# A nanobody against 4a-hydroxytetrahydrobiopterin dehydratase

The target is 4a-hydroxytetrahydrobiopterin dehydratase from Gammaproteobacteria: MSENNNGDDICSETEIDKYLEKHLTYWVNEGFSICRKYKTSGWQSTLMAVNAVAYLAETCWHHPDLEISYDLVSVRFTNHDAGGVTKKDLEMATRVDQLLSWTPGGDHDSVLVDPPNNIIINR

The starting binder is a nanobody of 121 residues: EVQLVESGGGLVQPGGSLRLSCAASGSILRILSMAWYRQAPGKGRELVAGILDYGILKYADSVKGRFTISRDNAKNTLYLQMNSLRPEDTAVYYCAFLARLRGEPILDLYWGQGTLVTVSS

A model of the two together, with the target as the first chain:
């Protein structure tokens, strides 16, 4: 039984690439970080996305680097102390993706309906 | 716009040395990290070495002690000194910069065109 579940250990390139291919299709492996750029429908949607990510990051005590403009949110995860991508970064990216990319219309078990205008417009 | 141009590849005997350079041109406002990758025939692209934020250096296990990454702080130029080369180091080597350009709102990843390194007798 190997001891490979430490959330602070740097993941291998192969491990990261396999994870992104399987779970985080729109995320990019940047070498020492992973990142997704979310296109929004405008400034109000951008701020809602930023606040949602900020809340999640604080709750999990693992924070991204964020860059924003009028209709764009860049969410980047890395472990600054370790200098690379860890399992915590991969899990946080997964949770951000689930938070921002989920819609009622894409979930056959949901009785909720999509908004008139999407907050996140790229997939 | 930015262009990354690699140079220094070529044919070398096992045990030999090469020095790769990657020069960045264009209006770069900030560089967060710089790295060398390689792609051998029939294989995926792999990270070889990088200079991260705050100047931290990282190396793949397969090249530790043989390769040295460095930068010229004044010129946005990245180097890879490759010593004690082995046939398994044969690959196309690419540089990559995570950087923000003038007129762009956020960081993005930029790649060079690659330079071929062949280690063979």
């Amino acid at each position: 039984m190997s001891e490979n579940n430490n959330g602070d250990d740097i993941c291998s390139e192969t491990e990261i690439d396999k994870y992104l291919e399987k779970h985080l299709t729109y995320w990019v492996n940047e070498g020492f970080s992973i990142c997704r750029k979310y296109k929004t429908s405008g400034w109000q949607s951008t701020l809602m996305a930023v606040n949602a990510v900020a809340y999640l990051a604080e709750t999990c005590w693992h924070h991204p680097d964020l860059e924003i403009s009028y209709d764009l949110v860049s969410v980047r995860f890395t472990n600054h102390d370790a200098g690379g991508v860890t399992k915590k970064d991969l899990e946080m990216a997964t949770r951000v993706d689930q938070l921002l990319s989920w819609t009622p219309g894409g979930d056959h078990d949901s009785v909720l309906v999509d908004p008139p205008n999407n907050i996140i417009i790229n997939r | 716009e930015v262009q990354l141009v690699e140079s220094g590849g070529g044919l070398v005997q096992p045990g030999g040395s090469l020095r790769l350079s990657c020069a960045a041109s264009g209006s770069i406002l900030r560089i967060l990290s710089m790295a060398w990758y390689r792609q051998a025939p029939g294989k995926g692209r792999e990270l070889v070495a990088g200079i991260l934020d705050y100047g931290i250096l990282k190396y793949a296990d397969s090249v530790k002690g043989r390769f040295t990454i460095s930068r010229d702080n004044a010129k946005n130029t990245l180097y890879l000194q490759m010593n004690s080369l082995r046939p398994e180091d044969t690959a196309v080597y690419y540089c990559a910069f995570l950087a923000r350009l003038r007129g762009e709102p956020i960081l993005d990843l930029y790649w060079g065109q690659g330079t071929l390194v062949t280690v063979s007798s």

The site has two parts. One is a patch of target loops, V28 to S33 and H80 to G83, which presents the ring of F32 and is joined by E13 from a helix. The other is a strand surface carrying K37, E67, S69, L72, S74 and R76. At the start, the binder's framework and CDR2 meet the loops, while CDR3 lies against the strands and reaches over to target E30.

Numbering runs sequentially along each chain and follows no antibody scheme. All structures here are modeled, and the effects on binding are estimates untested by experiment. Each candidate makes one substitution in the template, meaning the best design so far.

## CDR3 against the strands and E30

The first candidate is built from the starting design with L to Y at position 107, and it is predicted to be the weaker binder. In the template, L107 rests against target E67 and R76, and its backbone hydrogen-bonds to E67. The tyrosine still touches E67 but gives up the hydrogen bond and R76. Framework Y37 also loses its bond to the backbone of target G31, suggesting that the larger ring shifts how this binder sits.

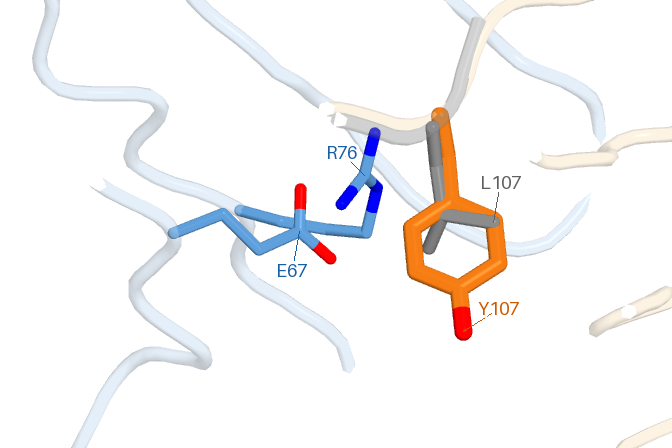
L to Y at position 107 beside target E67 and R76, with the old side chain gray, the new one orange and target residues blue. The close-ups each come from a single predicted structure, whose polar contacts are dashed; the text goes by what most predictions agree on, which may be fewer bonds.

With L to R at position 98, modeled binding is severely impaired. The leucine lies against target E30 and R76, whereas the arginine variant cannot be placed reliably. Arginine could in principle pair with E30, but it would also bring a positive charge close to R76, which may be the greater cost.

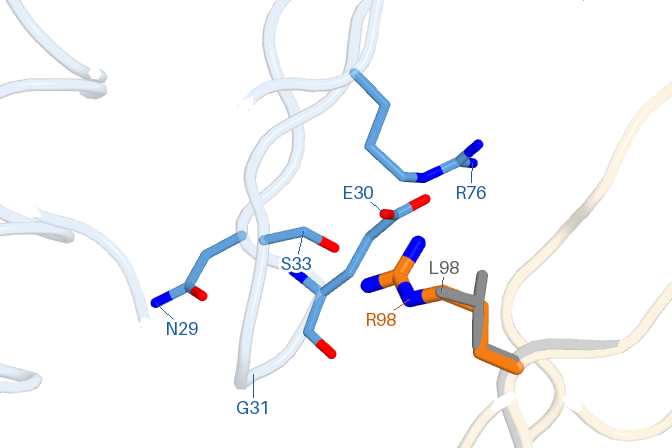
L to R at position 98, laid onto the earlier design's pose, near target E30, S33 and R76.

The computed verdict on L to W at position 109 is greatly reduced binding. L109 leans on target E30, and with tryptophan there the complex has no dependable arrangement. A rigid indole may simply need more room than this loop leaves.

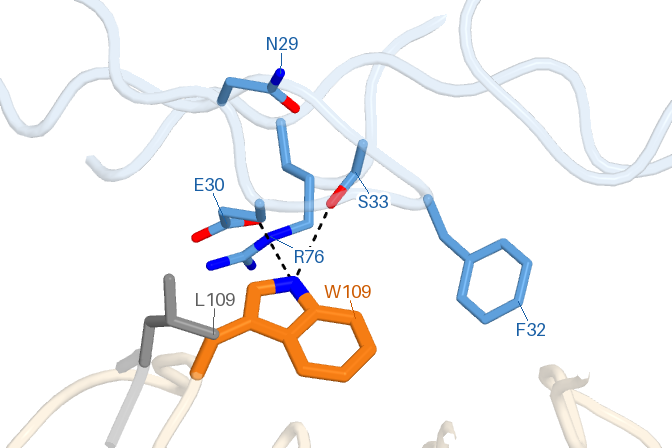
L to W at position 109, with target N29, E30, F32 and R76.

The binder with I to K at position 106 should bind far less avidly than the template. The isoleucine nestles against target K37, E67 and L72, where it can cover a leucine and the aliphatic stems of the charged side chains. The lysine variant's placement is uncertain, but the likely reading is that any attraction to E67 fails to repay the lost nonpolar fit and the proximity of K37.

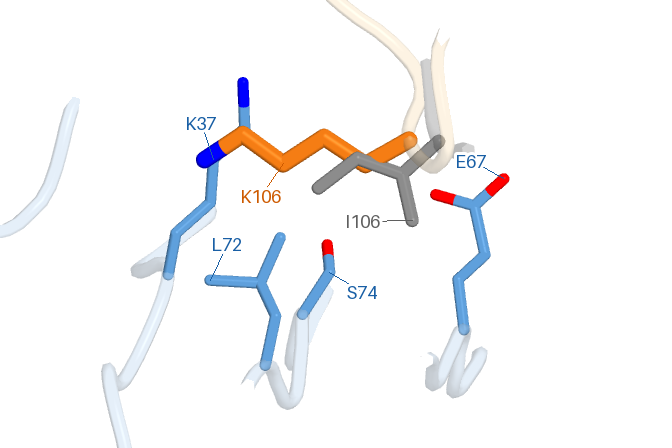
I to K at position 106, superimposed on the earlier design's pose, among target K37, E67, L72 and S74.

Given L to Y at position 109, the binder is expected to engage the target much less readily. The leucine's contact with target E30 again gives way to an ill-defined complex. Tyrosine and tryptophan fare alike, which points to aromatic bulk as the difficulty.

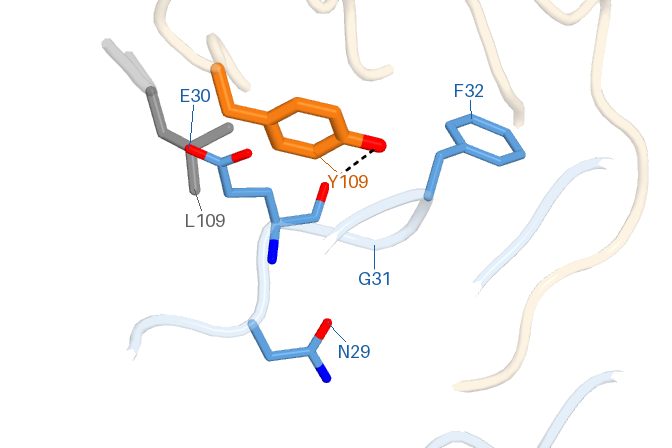
L to Y at position 109, alongside target N29 to F32.

## CDR1 and CDR2 around F32

As for I to Y at position 56, this candidate is predicted to bind about as tightly as the template. In CDR2, I56 has no consistent partner, while the tyrosine reaches target F32 and G83. The added contact brings no evident gain, and the substitution is not carried forward.

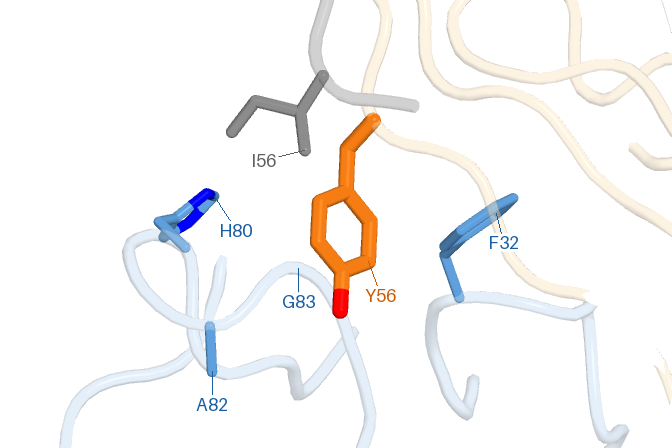
I to Y at position 56, with target F32, H80, A82 and G83.

Building G to F at position 50 into the template gives a much weaker binder in the model. This CDR2 glycine only grazes target F32. A phenyl ring might seem a natural partner for F32, yet no trustworthy binding mode emerges, perhaps because there is too little space for it.

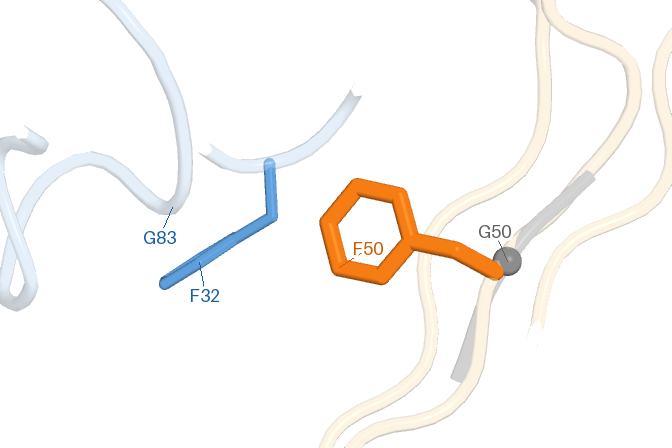
G to F at position 50, next to target F32 and G83.

With G to Y at position 50, predicted binding is impaired. Where glycine scarcely meets the target, tyrosine contacts G31 and F32 and hydrogen-bonds to the backbone of G83, but binder K58 loses its own contact with F32. Both rings probably crowd this spot, and the new hydrogen bond may be why tyrosine costs less than phenylalanine.

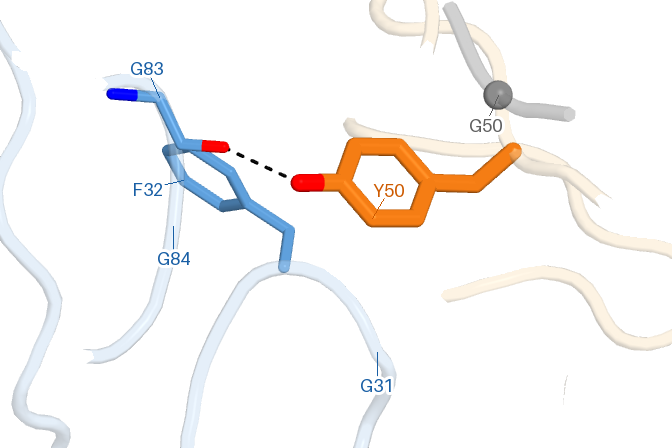
G to Y at position 50, with target G31, F32, G83 and G84.

For S to D at position 33, the modeled verdict is sharply reduced binding. This CDR1 serine just brushes target F32, and the aspartate variant has no well-determined position on the target. A carboxylate is costly to strip of water, and an aromatic neighbor would presumably offer little in return.

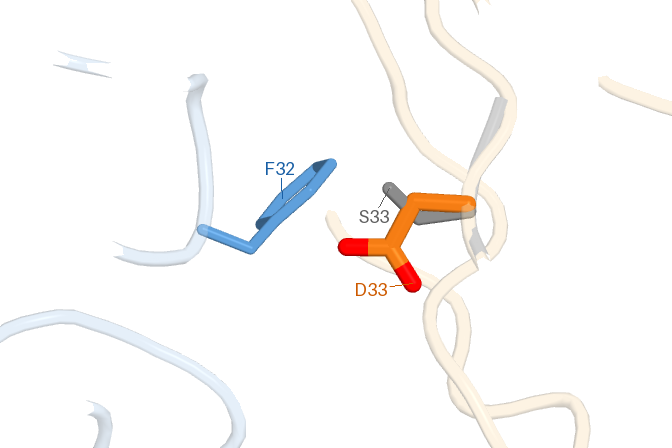
S to D at position 33, laid onto the earlier design's pose, beside target F32.

The candidate with S to L at position 33 should bind less avidly than the template. Leucine is a better chemical match for target F32, and the penalty is smaller than with aspartate, but the serine's light touch is again replaced by an uncertain complex. Together the two results suggest that small size matters here.

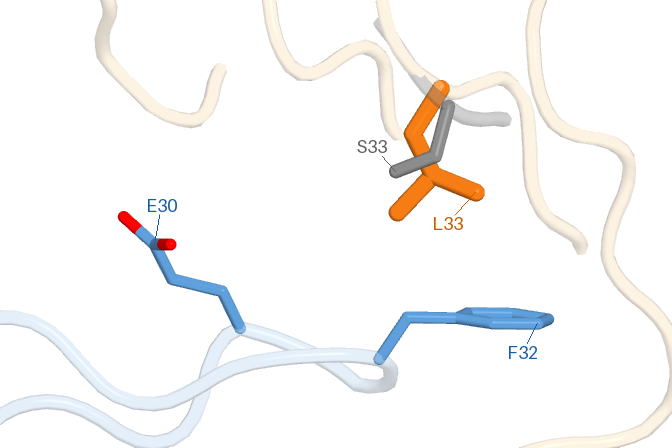
S to L at position 33, near target E30 and F32.

## Position 106 on the strand surface

Carrying I to D at position 106, the binder is predicted to associate far less readily. The isoleucine's fit against target K37, E67 and L72 has no reliable counterpart in the variant. Since a negative charge does as poorly as a positive one, the loss of hydrophobic surface is a better explanation than the sign of the charge.

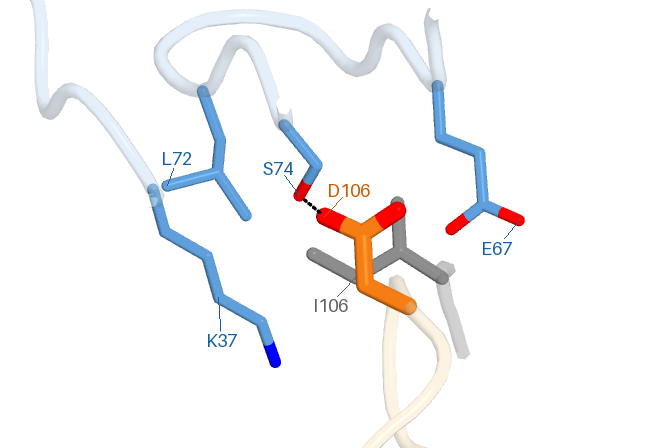
I to D at position 106, among target K37, E67, L72 and S74.

As for I to N at position 106, the computed grip on the target is looser. Asparagine keeps the contact with target K37 but lets go of E67 and L72. A neutral amide seems easier to accommodate than a charge, though still a poor stand-in for a branched hydrocarbon.

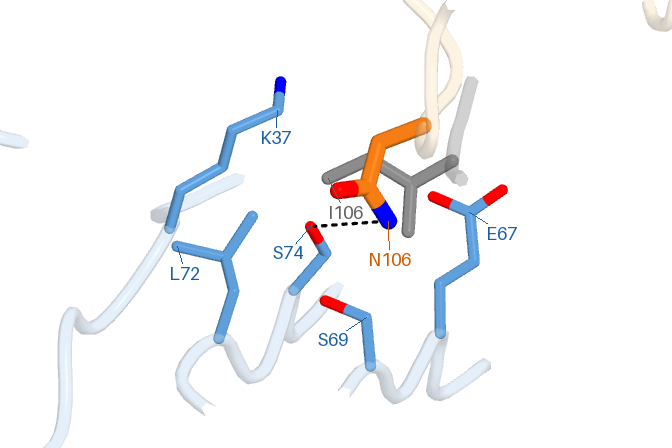
I to N at position 106, with target K37, E67, S69, L72 and S74.

## CDR2 between F32 and G83

The next candidate is built with L to N at position 52, and it is predicted to be by far the stronger binder. The leucine touches target F32 and G83, while the asparagine touches only F32, so the local contacts do not explain the gain. Possibly a smaller, polar side chain lets the nanobody settle differently.

This candidate becomes the template. In its CDR3, I106 also reaches target S74, P105 lies against target S69, and the backbone of L107 hydrogen-bonds to target K37 as well as E67.

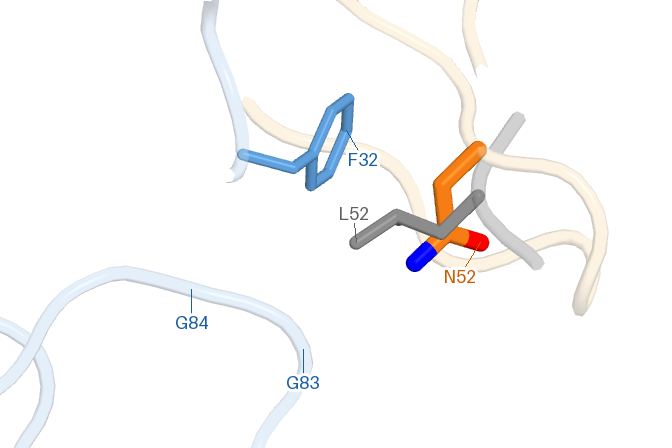
L to N at position 52, beside target F32, G83 and G84.

## CDR3 along K37 and E67

With I to R at position 106 in the new template, modeled binding is badly impaired. Of the isoleucine's target partners, K37, E67, L72 and S74, arginine retains only E67. Its neighbors suffer too: P105 leaves target S69, and L107 loses its backbone bond to K37 and its packing against E67.

In the framework, Y37 gains a hydrogen bond to the backbone of target N29 and L47 meets target G31, but E46 comes close to the like charge of target D17. Such scattered changes suggest that I106 helps set the position of the whole binder.

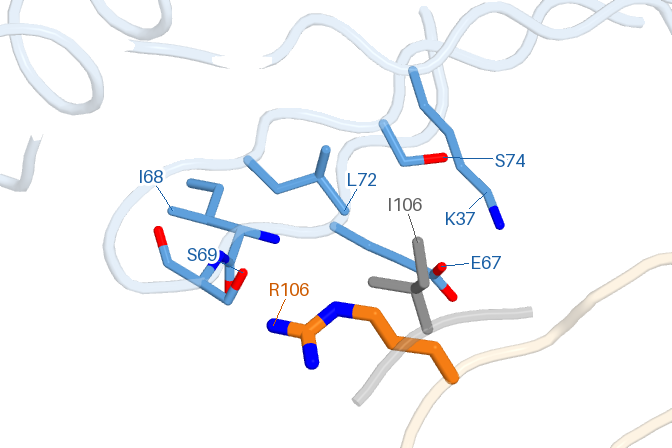
I to R at position 106, with target K37, E67, S69, L72 and S74.

The predicted verdict on L to Y at position 107, now alongside N52, is improved binding. As before, the tyrosine stays against target E67 and gives up R76, but this time the backbone hydrogen bonds, to target K37 and E67, survive. Their survival may explain why the earlier penalty disappears, although the contacts do not show where the gain comes from. A substitution rejected in one background can thus help in another, and this candidate becomes the template.

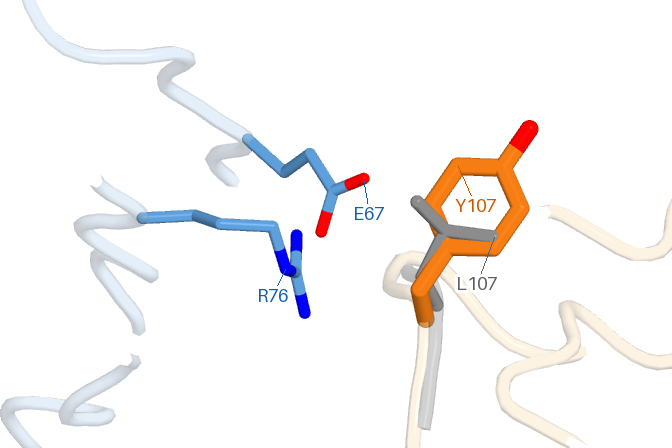
L to Y at position 107, beside target E67 and R76.

## Side chains facing H80, K37 and E13

The binder with Y to N at position 54 should bind about as avidly as the template. Either side chain at this CDR2 position only skims target H80, so there seems little to gain or lose. The template keeps its tyrosine.

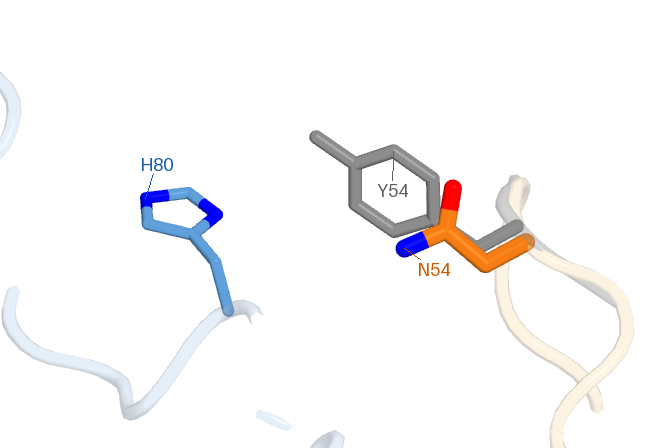
Y to N at position 54, near target H80.

Given D to P at position 108, the binder is expected to bind much less readily. This CDR3 aspartate lies against target K37 and forms a salt bridge with it, whereas proline hardly reaches the lysine. A new hydrogen bond from the backbone of binder Y107 to target R76 does not compensate. The missing charge pair is the likeliest cause, though proline's restricted backbone may contribute.

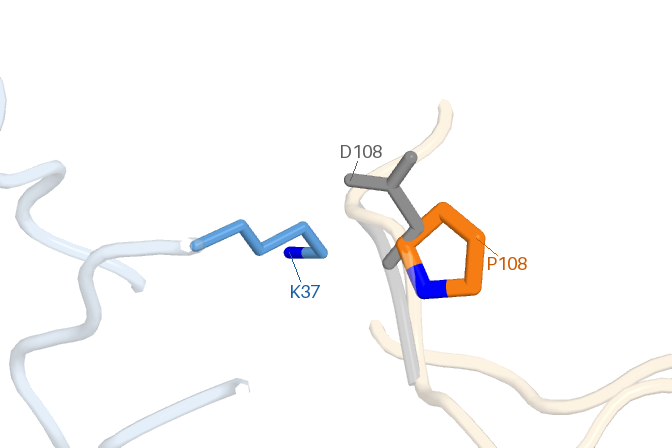
D to P at position 108, beside target K37.

As for K to S at position 58, the candidate is predicted to hold the target far more loosely. In the template, this CDR2 lysine forms a salt bridge with target E13, hydrogen-bonds to the backbone of G31 and lies along F32. Serine keeps only the F32 contact, apparently lacking the reach and charge for the rest.

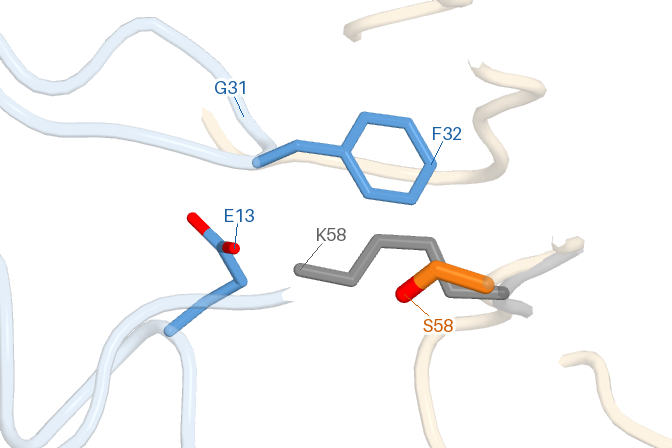
K to S at position 58, with target E13, G31 and F32.

## The interface as a whole

The best design carries L to N at position 52 and L to Y at position 107. Its interface is modeled with confidence, and it is predicted to bind far better than the starting nanobody.

Its sequence is: EVQLVESGGGLVQPGGSLRLSCAASGSILRILSMAWYRQAPGKGRELVAGINDYGILKYADSVKGRFTISRDNAKNTLYLQMNSLRPEDTAVYYCAFLARLRGEPIYDLYWGQGTLVTVSS

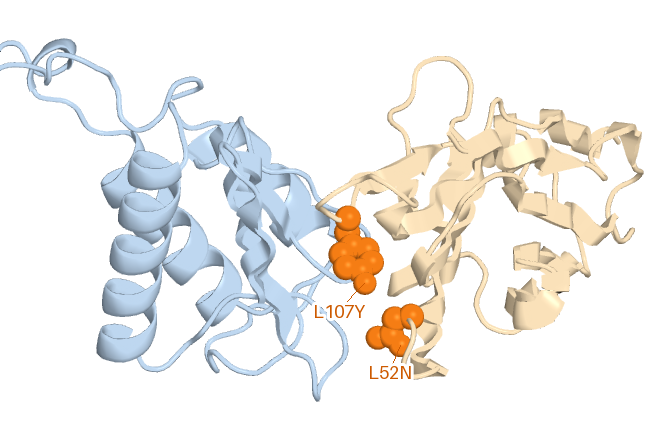
The whole final complex, with the target pale blue, the binder pale orange and the side chains that differ from the start as orange spheres.

On the target's strands, the predictions favor a CDR3 that combines nonpolar fit with well-placed polar bonds. That means isoleucine at 106 against K37, E67, L72 and S74, a backbone at 107 bonded to K37 and E67, and aspartate at 108 paired with K37. Tyrosine is preferred at 107 only in the background with N52. Leucine remains the best residue tried at both 98 and 109.

Around target F32, they favor small residues at binder positions 33 and 50, asparagine over leucine at 52, and the long, positive lysine at 58 to reach target E13 and G31. Positions 54 and 56 appear indifferent to the substitutions tried.

They argue against charged or polar side chains at 106, arginine at 98, aromatic rings at 50 or 109, aspartate or leucine at 33, and removing the salt bridges at 58 and 108. Although this site is rich in charged residues, every newly introduced charge lowers predicted binding, so the models favor keeping the existing charge pairs and the aliphatic contacts around them.